# Side-chain recognition between a minibinder and a histidine kinase domain

The target is the signal transduction histidine kinase dimerisation/phosphoacceptor domain-containing protein of Salegentibacter salinarum, or possibly one domain of it.

Target sequence: MIVRDKNGSPIRSVGSALYVTTSRQQIKKIRKQNKKLREIAWMQSHLVRAPLTSIMGLIYLAKETDKNEESFEEILDMLSESAEELDKIILDIAHKTEKLQIKSPRN

Starting minibinder, 75 residues: SPDEFVEKNKRRRIRIFVRRYRKAKAKGDDEAAEEIFEKAVNNIAVGDILMNPDLKDPEAVREAAEEELEEALAQ

The predicted pose of the binder on its target:
């Protein structure tokens, strides 16, 4: 009864049907998590792109704007808003990534 | 929503460009107004391209940006 763990040494299989069922359930879980990870990666790229494109457009405007012009302060306010939106998205990504940590099952 | 944020930000940038364009036209500086118009179109088009990395036709994006700016100027 000592050791034949799945990591390197199979035990004589009396429960082979149970192992096959358990392995199929683990594979389904991994596939579902991989699909979710791909969806999250796609959403994160898109979500980050919004404030980033706004920041780039605003920097272009700021470079052409005299500091004494009325719109200069408005452009700086819009940059601040865009940076806050980006920070919010980054924090949300970090929160979702924490939720996806998976512990290895024990043998 | 990220789409609402982008659209609101774009409208605010267009408003700044429109004001500058009209100020140049009021001074009779058509060359400056045309330069502002081209810079505005670039700003809008580049932003739209960056938002949609699967863009199929950059010229169509530029034409849409021109139409959007012209609509804003007509108001």
């Amino acid at each position: 009864m000592i050791v034949r763990d799945k990591n390197g040494s199979p035990i004589r299989s009396v429960g082979s049907a149970l192992y096959v069922t358990t392995s199929r359930q683990q594979i389904k879980k991994i596939r579902k998590q991989n699909k979710k990870l791909r969806e999250i990666a796609w959403m994160q790229s898109h979500l980050v792109r919004a404030p980033l494109t706004s920041i780039m457009g605003l920097i272009y405007l700021a470079k052409e704007t005299d500091k004494n012009e009325e719109s200069f302060e408005e452009i700086l306010d819009m940059l601040s808003e865009s940076a806050e939106e980006l920070d919010k998205i980054i924090l949300d990504i970090a929160h979702k990534t924490e939720k996806l940590q998976i512990k290895s099952p024990r043998n | 929503s990220p789409d609402e944020f982008v659209e609101k930000n774009k409208r605010r940038r267009i408003r700044i460009f429109v004001r500058r364009y009209r100020k140049a036209k009021a001074k009779g500086d058509d060359e400056a107004a045309e330069e502002i118009f081209e810079k505005a179109v670039n700003n809008i088009a580049v932003g739209d391209i960056l938002m949609n990395p699967d863009l199929k036709d950059p010229e169509a994006v530029r034409e849409a940006a021109e139409e959007e700016l012209e609509e804003a100027l007509a108001q």

The site is mostly helical. It combines small residues (Ala50, Pro51, Ser54, Gly57), larger hydrophobic ones (Leu58, Leu61, Ile75, Met78) and a series of glutamates (Glu64, Glu69, Glu74, Glu81, Glu85). The binder meets it mainly with helices 1 and 2.

All structures here are computed, and every statement about binding is a prediction from the modeled interface, not a measurement. Each step changes the best design so far, called the parent.

## 1. F5L

The F5L variant is predicted to keep about the same affinity. In binder helix 1, Phe5 lies against target Pro51, Glu81, Ser82 and Glu85, whereas leucine retains only Glu85. Elsewhere, binder Ile16 loses target Ile75, and binder Lys39 loses its salt bridge to target Glu64. The contacts do not explain why these losses cost so little. The parent stays.

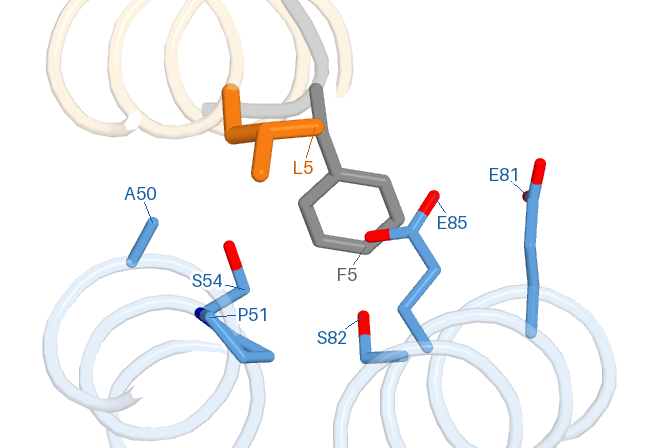
F5L, with the old side chain in gray, the new one in orange, and target residues including Pro51, Ser82 and Glu85 in blue. Only one of the repeated predictions is pictured each time, with dashes for its possible hydrogen bonds; the text follows the consensus of the predictions, so the two can differ.

## 2. P2D and I16V

With P2D and I16V, the modeled association seems to deteriorate. In the parent's helix 1, Pro2 touches target Leu47, and Ile16 sits among target Leu61, Ser71, Glu74 and Ile75. The variant cannot be placed reliably on the target. A charge beside a leucine or a shorter hydrophobic side chain could each be responsible, and neither change is kept.

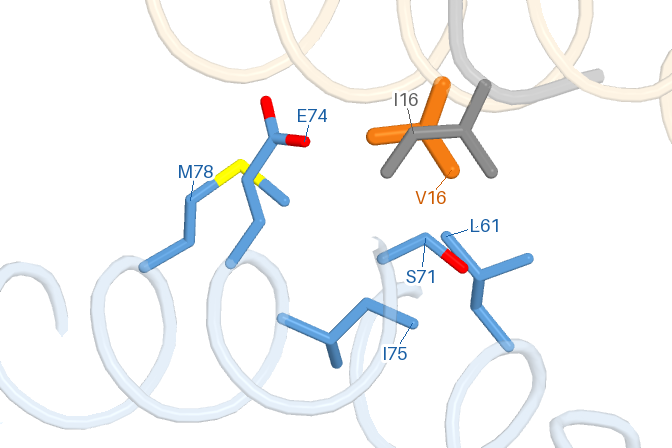
I16V beside target Leu61, Ser71, Glu74 and Ile75.

## 3. R20K and E66R

As for R20K with E66R, the binder is predicted to end up binding better. Arg20 in binder helix 1 hydrogen-bonds to target Thr65 and Ser71 and forms a salt bridge with Glu69. Lysine gives up Ser71 but keeps the other links, rests against Thr65 and bonds to the backbone of target Glu64. Binder Asn43 also gains target Tyr60, while binder Ile16 loses target Ile75.

Position 66, in binder helix 3, makes no lasting contact in either form. Lysine's fit to the target loop is thus the likelier cause, though the charge reversal may contribute. Both changes enter the parent.

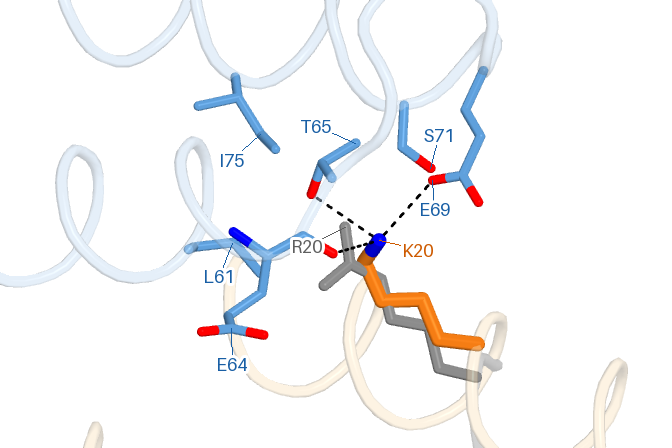
R20K beside target Glu64, Thr65, Glu69 and Ser71.

## 4. P2K and F5M

In this binder, P2K with F5M reduces predicted binding. Binder Lys2 keeps proline's contact with target Leu47 and reaches Ile89. Binder Met5 retains target Pro51 and Glu85 but exchanges Ser82 for Ala50, and binder Asn43 parts from target Tyr60. Both changes replace a ring with a flexible chain, which may cost more to order on binding, but their effects cannot be separated here. Both are dropped.

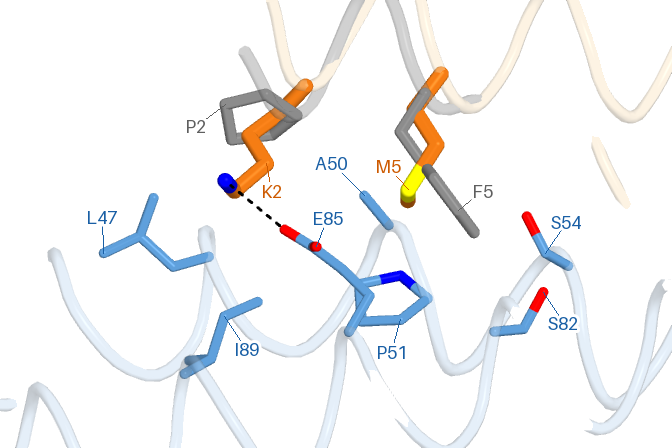
P2K and F5M with target Leu47, Ala50, Pro51, Glu85 and Ile89.

## 5. M51E

For M51E, the predicted effect on binding is unfavorable. Met51 in binder helix 2 lies against target Arg49, Ala50 and Thr53, which glutamate only grazes. No salt bridge appears despite the nearby arginine, suggesting that this patch rewards nonpolar coverage more than an opposite charge. Methionine stays.

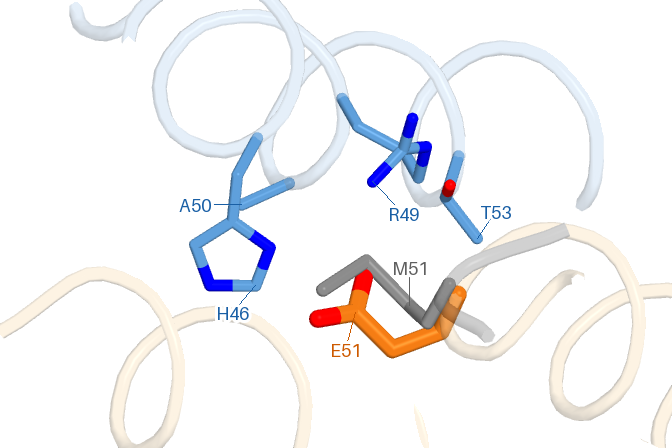
M51E near target Arg49, Ala50 and Thr53.

## 6. V6L

The V6L variant is expected to bind with roughly the parent's affinity. Val6 in binder helix 1 touches target Ala50, and the longer leucine reaches Thr53 as well. There appears to be room for the extra bulk but no reward for it, so the change is not carried forward.

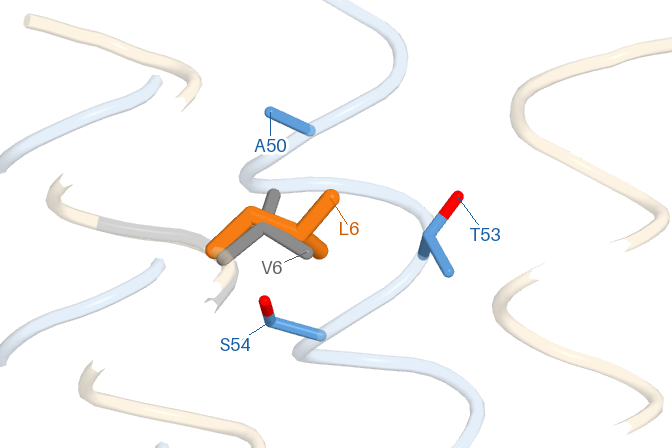
V6L facing target Ala50, Thr53 and Ser54.

## 7. N9Y

With N9Y, the computed association seems to improve. Asn9 in binder helix 1 contacts only target Ser54. Tyrosine preserves that contact, extends to target Met78 and hydrogen-bonds to Glu81. It probably suits this spot because its ring can cover a hydrophobic side chain while its hydroxyl meets a carboxylate.

Elsewhere, binder Pro2 and Phe5 gain target His46 and Ala50 respectively, and binder Met51 loses target Thr53. Tyr9 joins the parent.

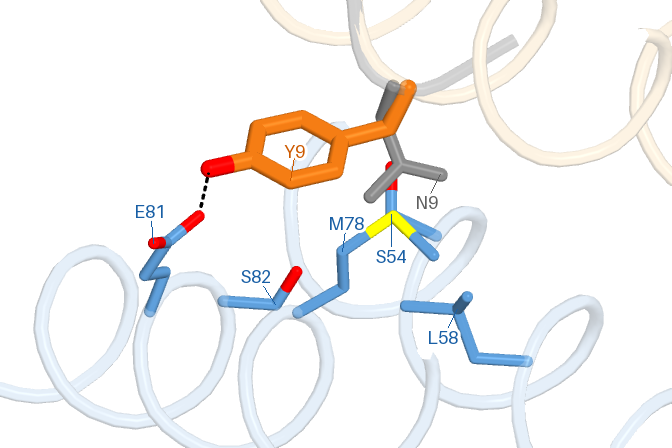
N9Y among target Ser54, Met78 and Glu81.

## 8. N42M and N43Y

As for N42M with N43Y, the binder ends up binding far worse in the prediction. In the parent's helix 2, Asn42 only brushes target Tyr60, while Asn43 leans on that ring and hydrogen-bonds to the backbone of target Gly57. No trustworthy arrangement emerges for the variant. Tyrosine may be too bulky for so close an approach to the backbone, although N42M cannot be excluded as a cause. Both asparagines remain.

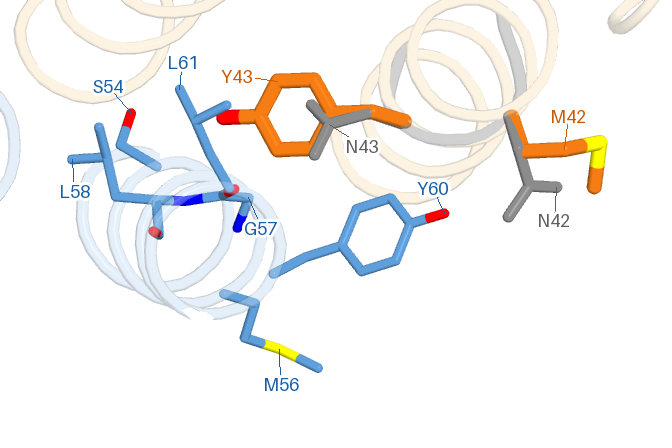
N42M and N43Y laid onto the parent's pose, near target Gly57 and Tyr60.

## 9. F5M

On its own, F5M sharply reduces predicted binding. Binder Phe5 now contacts target Ala50, Pro51, Ser82 and Glu85, and methionine holds only Ala50 and Glu85. Those losses cannot be the whole explanation, since leucine also shed Pro51 and Ser82 in step 1 without a clear penalty. Methionine's flexibility may matter, as may the different parent. Phe5 is retained.

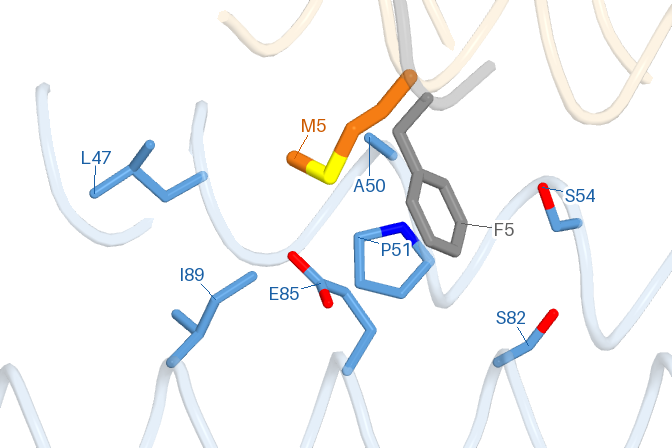
F5M with target Ala50, Pro51, Ser82 and Glu85.

## 10. F17K and K39N

For F17K with K39N, the prediction is strongly unfavorable. In the parent, Phe17 of helix 1 covers target Leu61, and Lys39 of helix 2 lies along target Glu64 and forms a salt bridge with it. The variant has no dependable bound position. Putting a charge against leucine and removing an ion pair are both plausible costs, and the parent is unchanged.

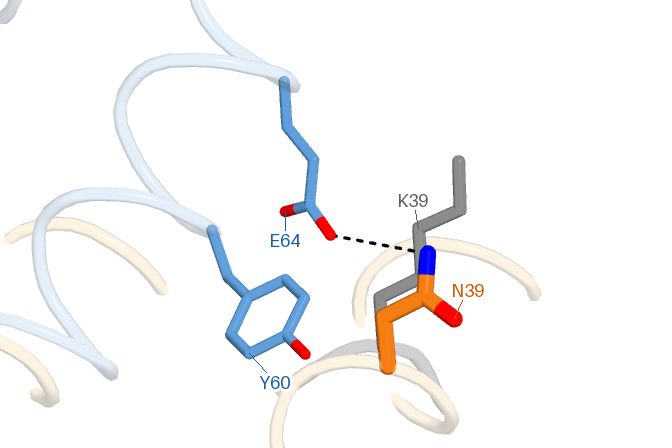
K39N near target Tyr60 and Glu64.

## 11. V6A

The V6A variant is predicted to gain affinity. Alanine touches target Ala50 just as valine does, and the differences arise elsewhere: binder Asp3 hydrogen-bonds to target His46, and binder Phe17 and Lys39 both reach target Tyr60. A smaller side chain may let the helices settle more favorably, even though the larger leucine was tolerated in step 6. Ala6 is carried forward.

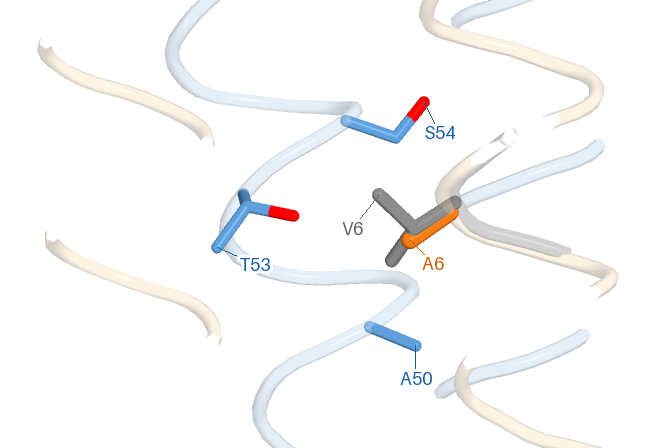
V6A facing target Ala50, Thr53 and Ser54.

## 12. P2A

With P2A, the modeled association seems to hold. At the start of binder helix 1, alanine meets target His46 and Leu47 as proline does, so the ring appears unnecessary for these contacts. The parent keeps Pro2.

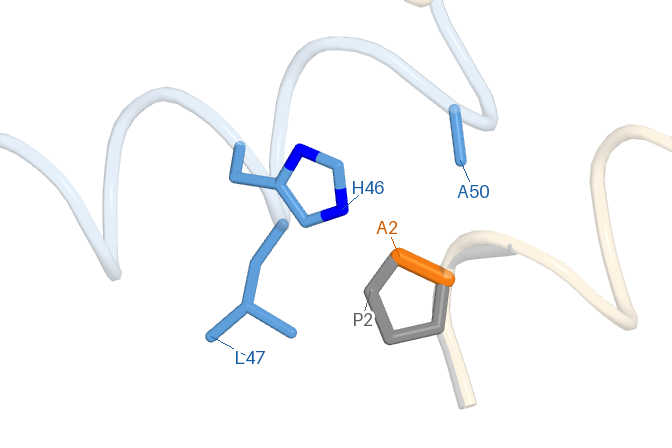
P2A beside target His46 and Leu47.

## 13. R19V

As for R19V, the binder is expected to bind about as well as before. Arg19 in binder helix 1 hydrogen-bonds to target Ser71 and forms a salt bridge with Glu74, whereas valine makes no persistent contact. These polar links may return little more than the cost of removing water from them. Arg19 stays.

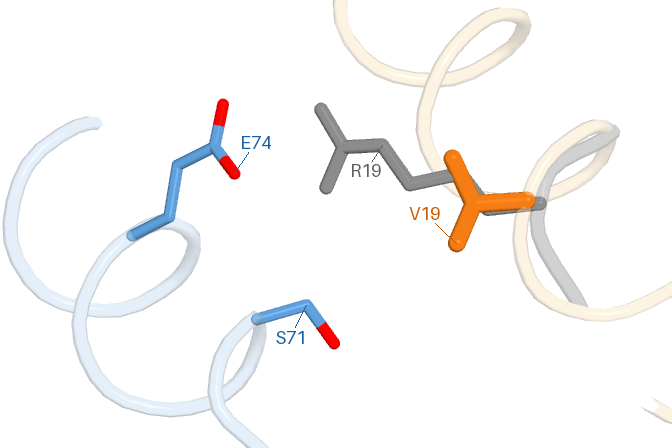
R19V opposite target Ser71 and Glu74.

## 14. M51Y

In this binder, M51Y does not appreciably alter predicted binding. Tyrosine keeps methionine's contacts with target His46, Arg49 and Ala50 and adds Thr53. It also hydrogen-bonds to His46 and, through its backbone, to Arg49 and Thr53. However, binder Leu50 loses its backbone bond to target Arg49, and binder Phe17 loses target Tyr60. The gains and losses may cancel, and the change is not adopted.

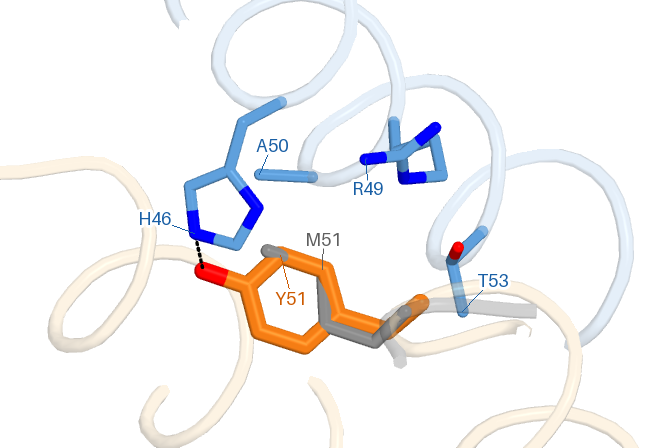
M51Y with target His46, Arg49, Ala50 and Thr53.

## 15. F17Y and I49K

For F17Y with I49K, the computed effect is favorable. Binder Tyr17 still covers target Leu61 but trades Tyr60 for Glu64, to which it hydrogen-bonds. Binder Lys39 loses its salt bridge to that glutamate, and both it and binder Asn43 leave target Tyr60.

Position 49 in binder helix 2 has no stable target contact before or after. The new hydroxyl is an attractive explanation, since it adds a polar bond while preserving the ring, but a contribution from I49K remains possible. Both changes enter the parent.

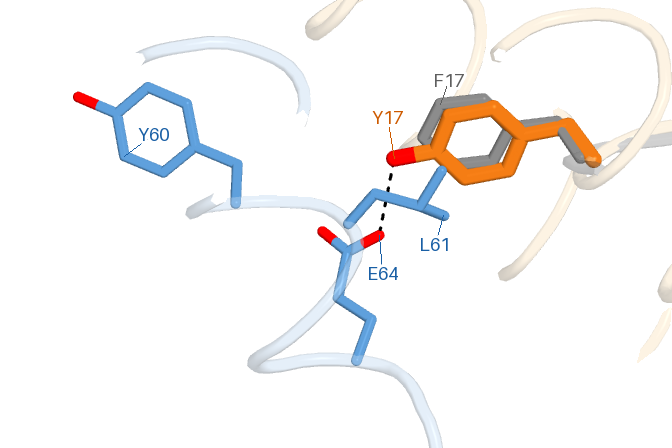
F17Y beside target Tyr60, Leu61 and Glu64.

## 16. F5Y

The F5Y variant is predicted to keep its affinity, or nearly so. The ring still lies against target Ala50, Pro51 and Glu85, and the contact with Ser82 becomes a hydrogen bond. That bond may merely replace one the hydroxyl would make with water. The parent retains Phe5.

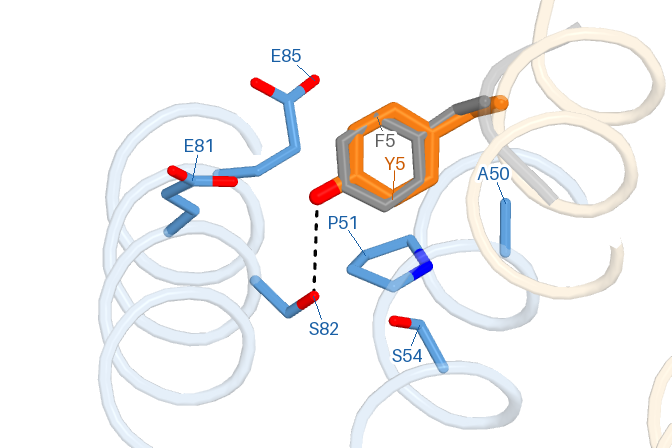
F5Y among target Ala50, Pro51, Ser82 and Glu85.

## 17. I16P

With I16P, the modeled association seems to deteriorate greatly. Binder Ile16 contacts target Leu61, Glu74 and Ile75, while proline reaches only Leu61. Contacts also shift far along helix 1: binder Pro2 loses target Leu47, binder Phe5 moves from target Ser82 and Glu85 to Leu47 and Ile89, and binder Lys8 forms a salt bridge with target Glu85. Proline lacks the amide hydrogen needed within a helix, so it probably distorts this one. The change is discarded.

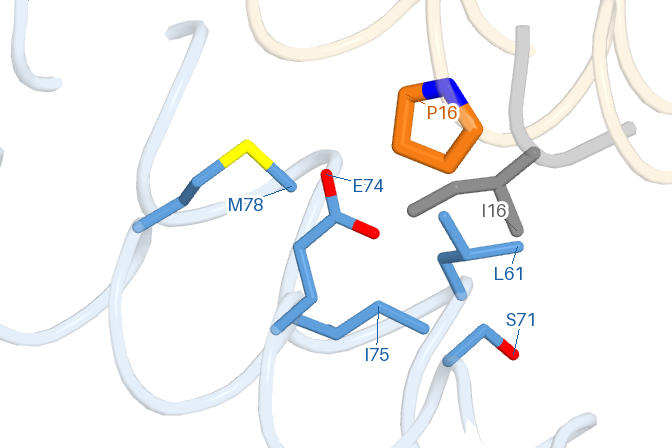
I16P near target Leu61, Glu74 and Ile75.

## 18. N43F and M51L

As for N43F with M51L, the binder is predicted to end up binding far worse. In the parent, Asn43 sits against target Gly57 and bonds to its backbone, while Met51 touches target Arg49 and Ala50. The variant's placement is too uncertain to assign contacts. As in step 8, an aromatic ring replaces binder Asn43, suggesting crowding or a missed hydrogen bond, but again a second change prevents firm attribution. Neither is kept.

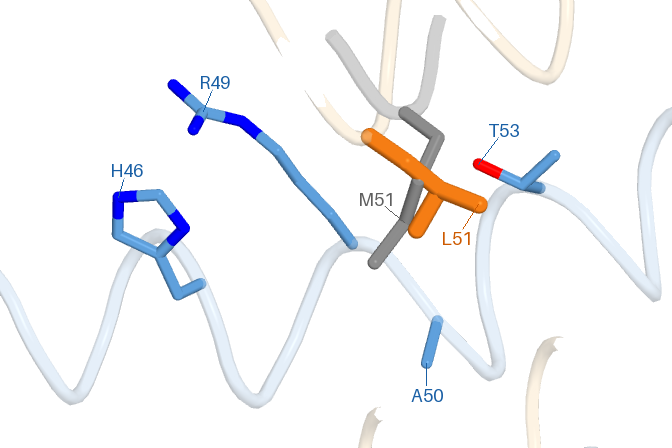
M51L near target His46, Arg49, Ala50 and Thr53.

## The resulting design

The best design is that of step 15. It carries V6A, N9Y, F17Y, R20K, I49K and E66R, has a confidently modeled interface, and is predicted to bind far better than the starting minibinder.

Final sequence: SPDEFAEKYKRRRIRIYVRKYRKAKAKGDDEAAEEIFEKAVNNIAVGDKLMNPDLKDPEAVREAAREELEEALAQ

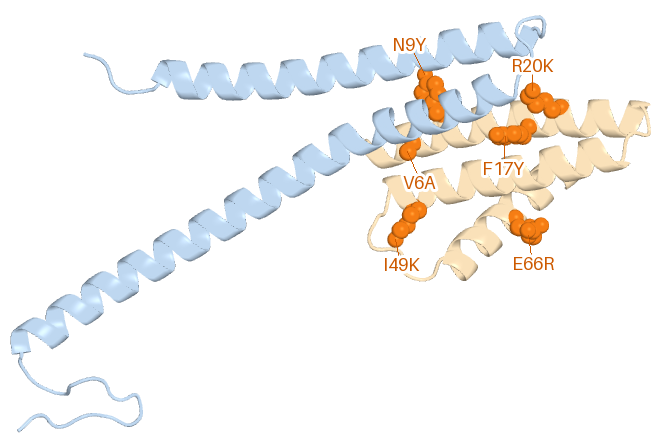
The whole final complex, with the target in pale blue, the binder in pale orange and side chains that differ from the start as orange spheres.

## What the target wants from a binder

The predictions favor an intact helix 1 carrying most of the interface. They prefer a small alanine at binder position 6, opposite target Ala50, and a tyrosine at 9 that spans target Met78 and Glu81. Position 5 accepts phenylalanine or tyrosine, and leucine in the starting design, while isoleucine at 16 suits target Leu61 and Ile75. Tyrosine at 17, toward target Glu64, and lysine at 20, toward target Thr65 and Glu69, also appear favored, although each arrived with a second change.

In binder helix 2, the predictions support keeping asparagine at 43 against target Gly57, and methionine or tyrosine at 51 over target Arg49 and Ala50.

They disfavor methionine at binder position 5, proline at 16 and glutamate at 51. Aromatic rings at 43 and lysine at 17 are also suspect, on the evidence of paired changes only. Extra hydrogen bonds do not by themselves improve predicted binding, as the tyrosines tried at 5 and 51 show.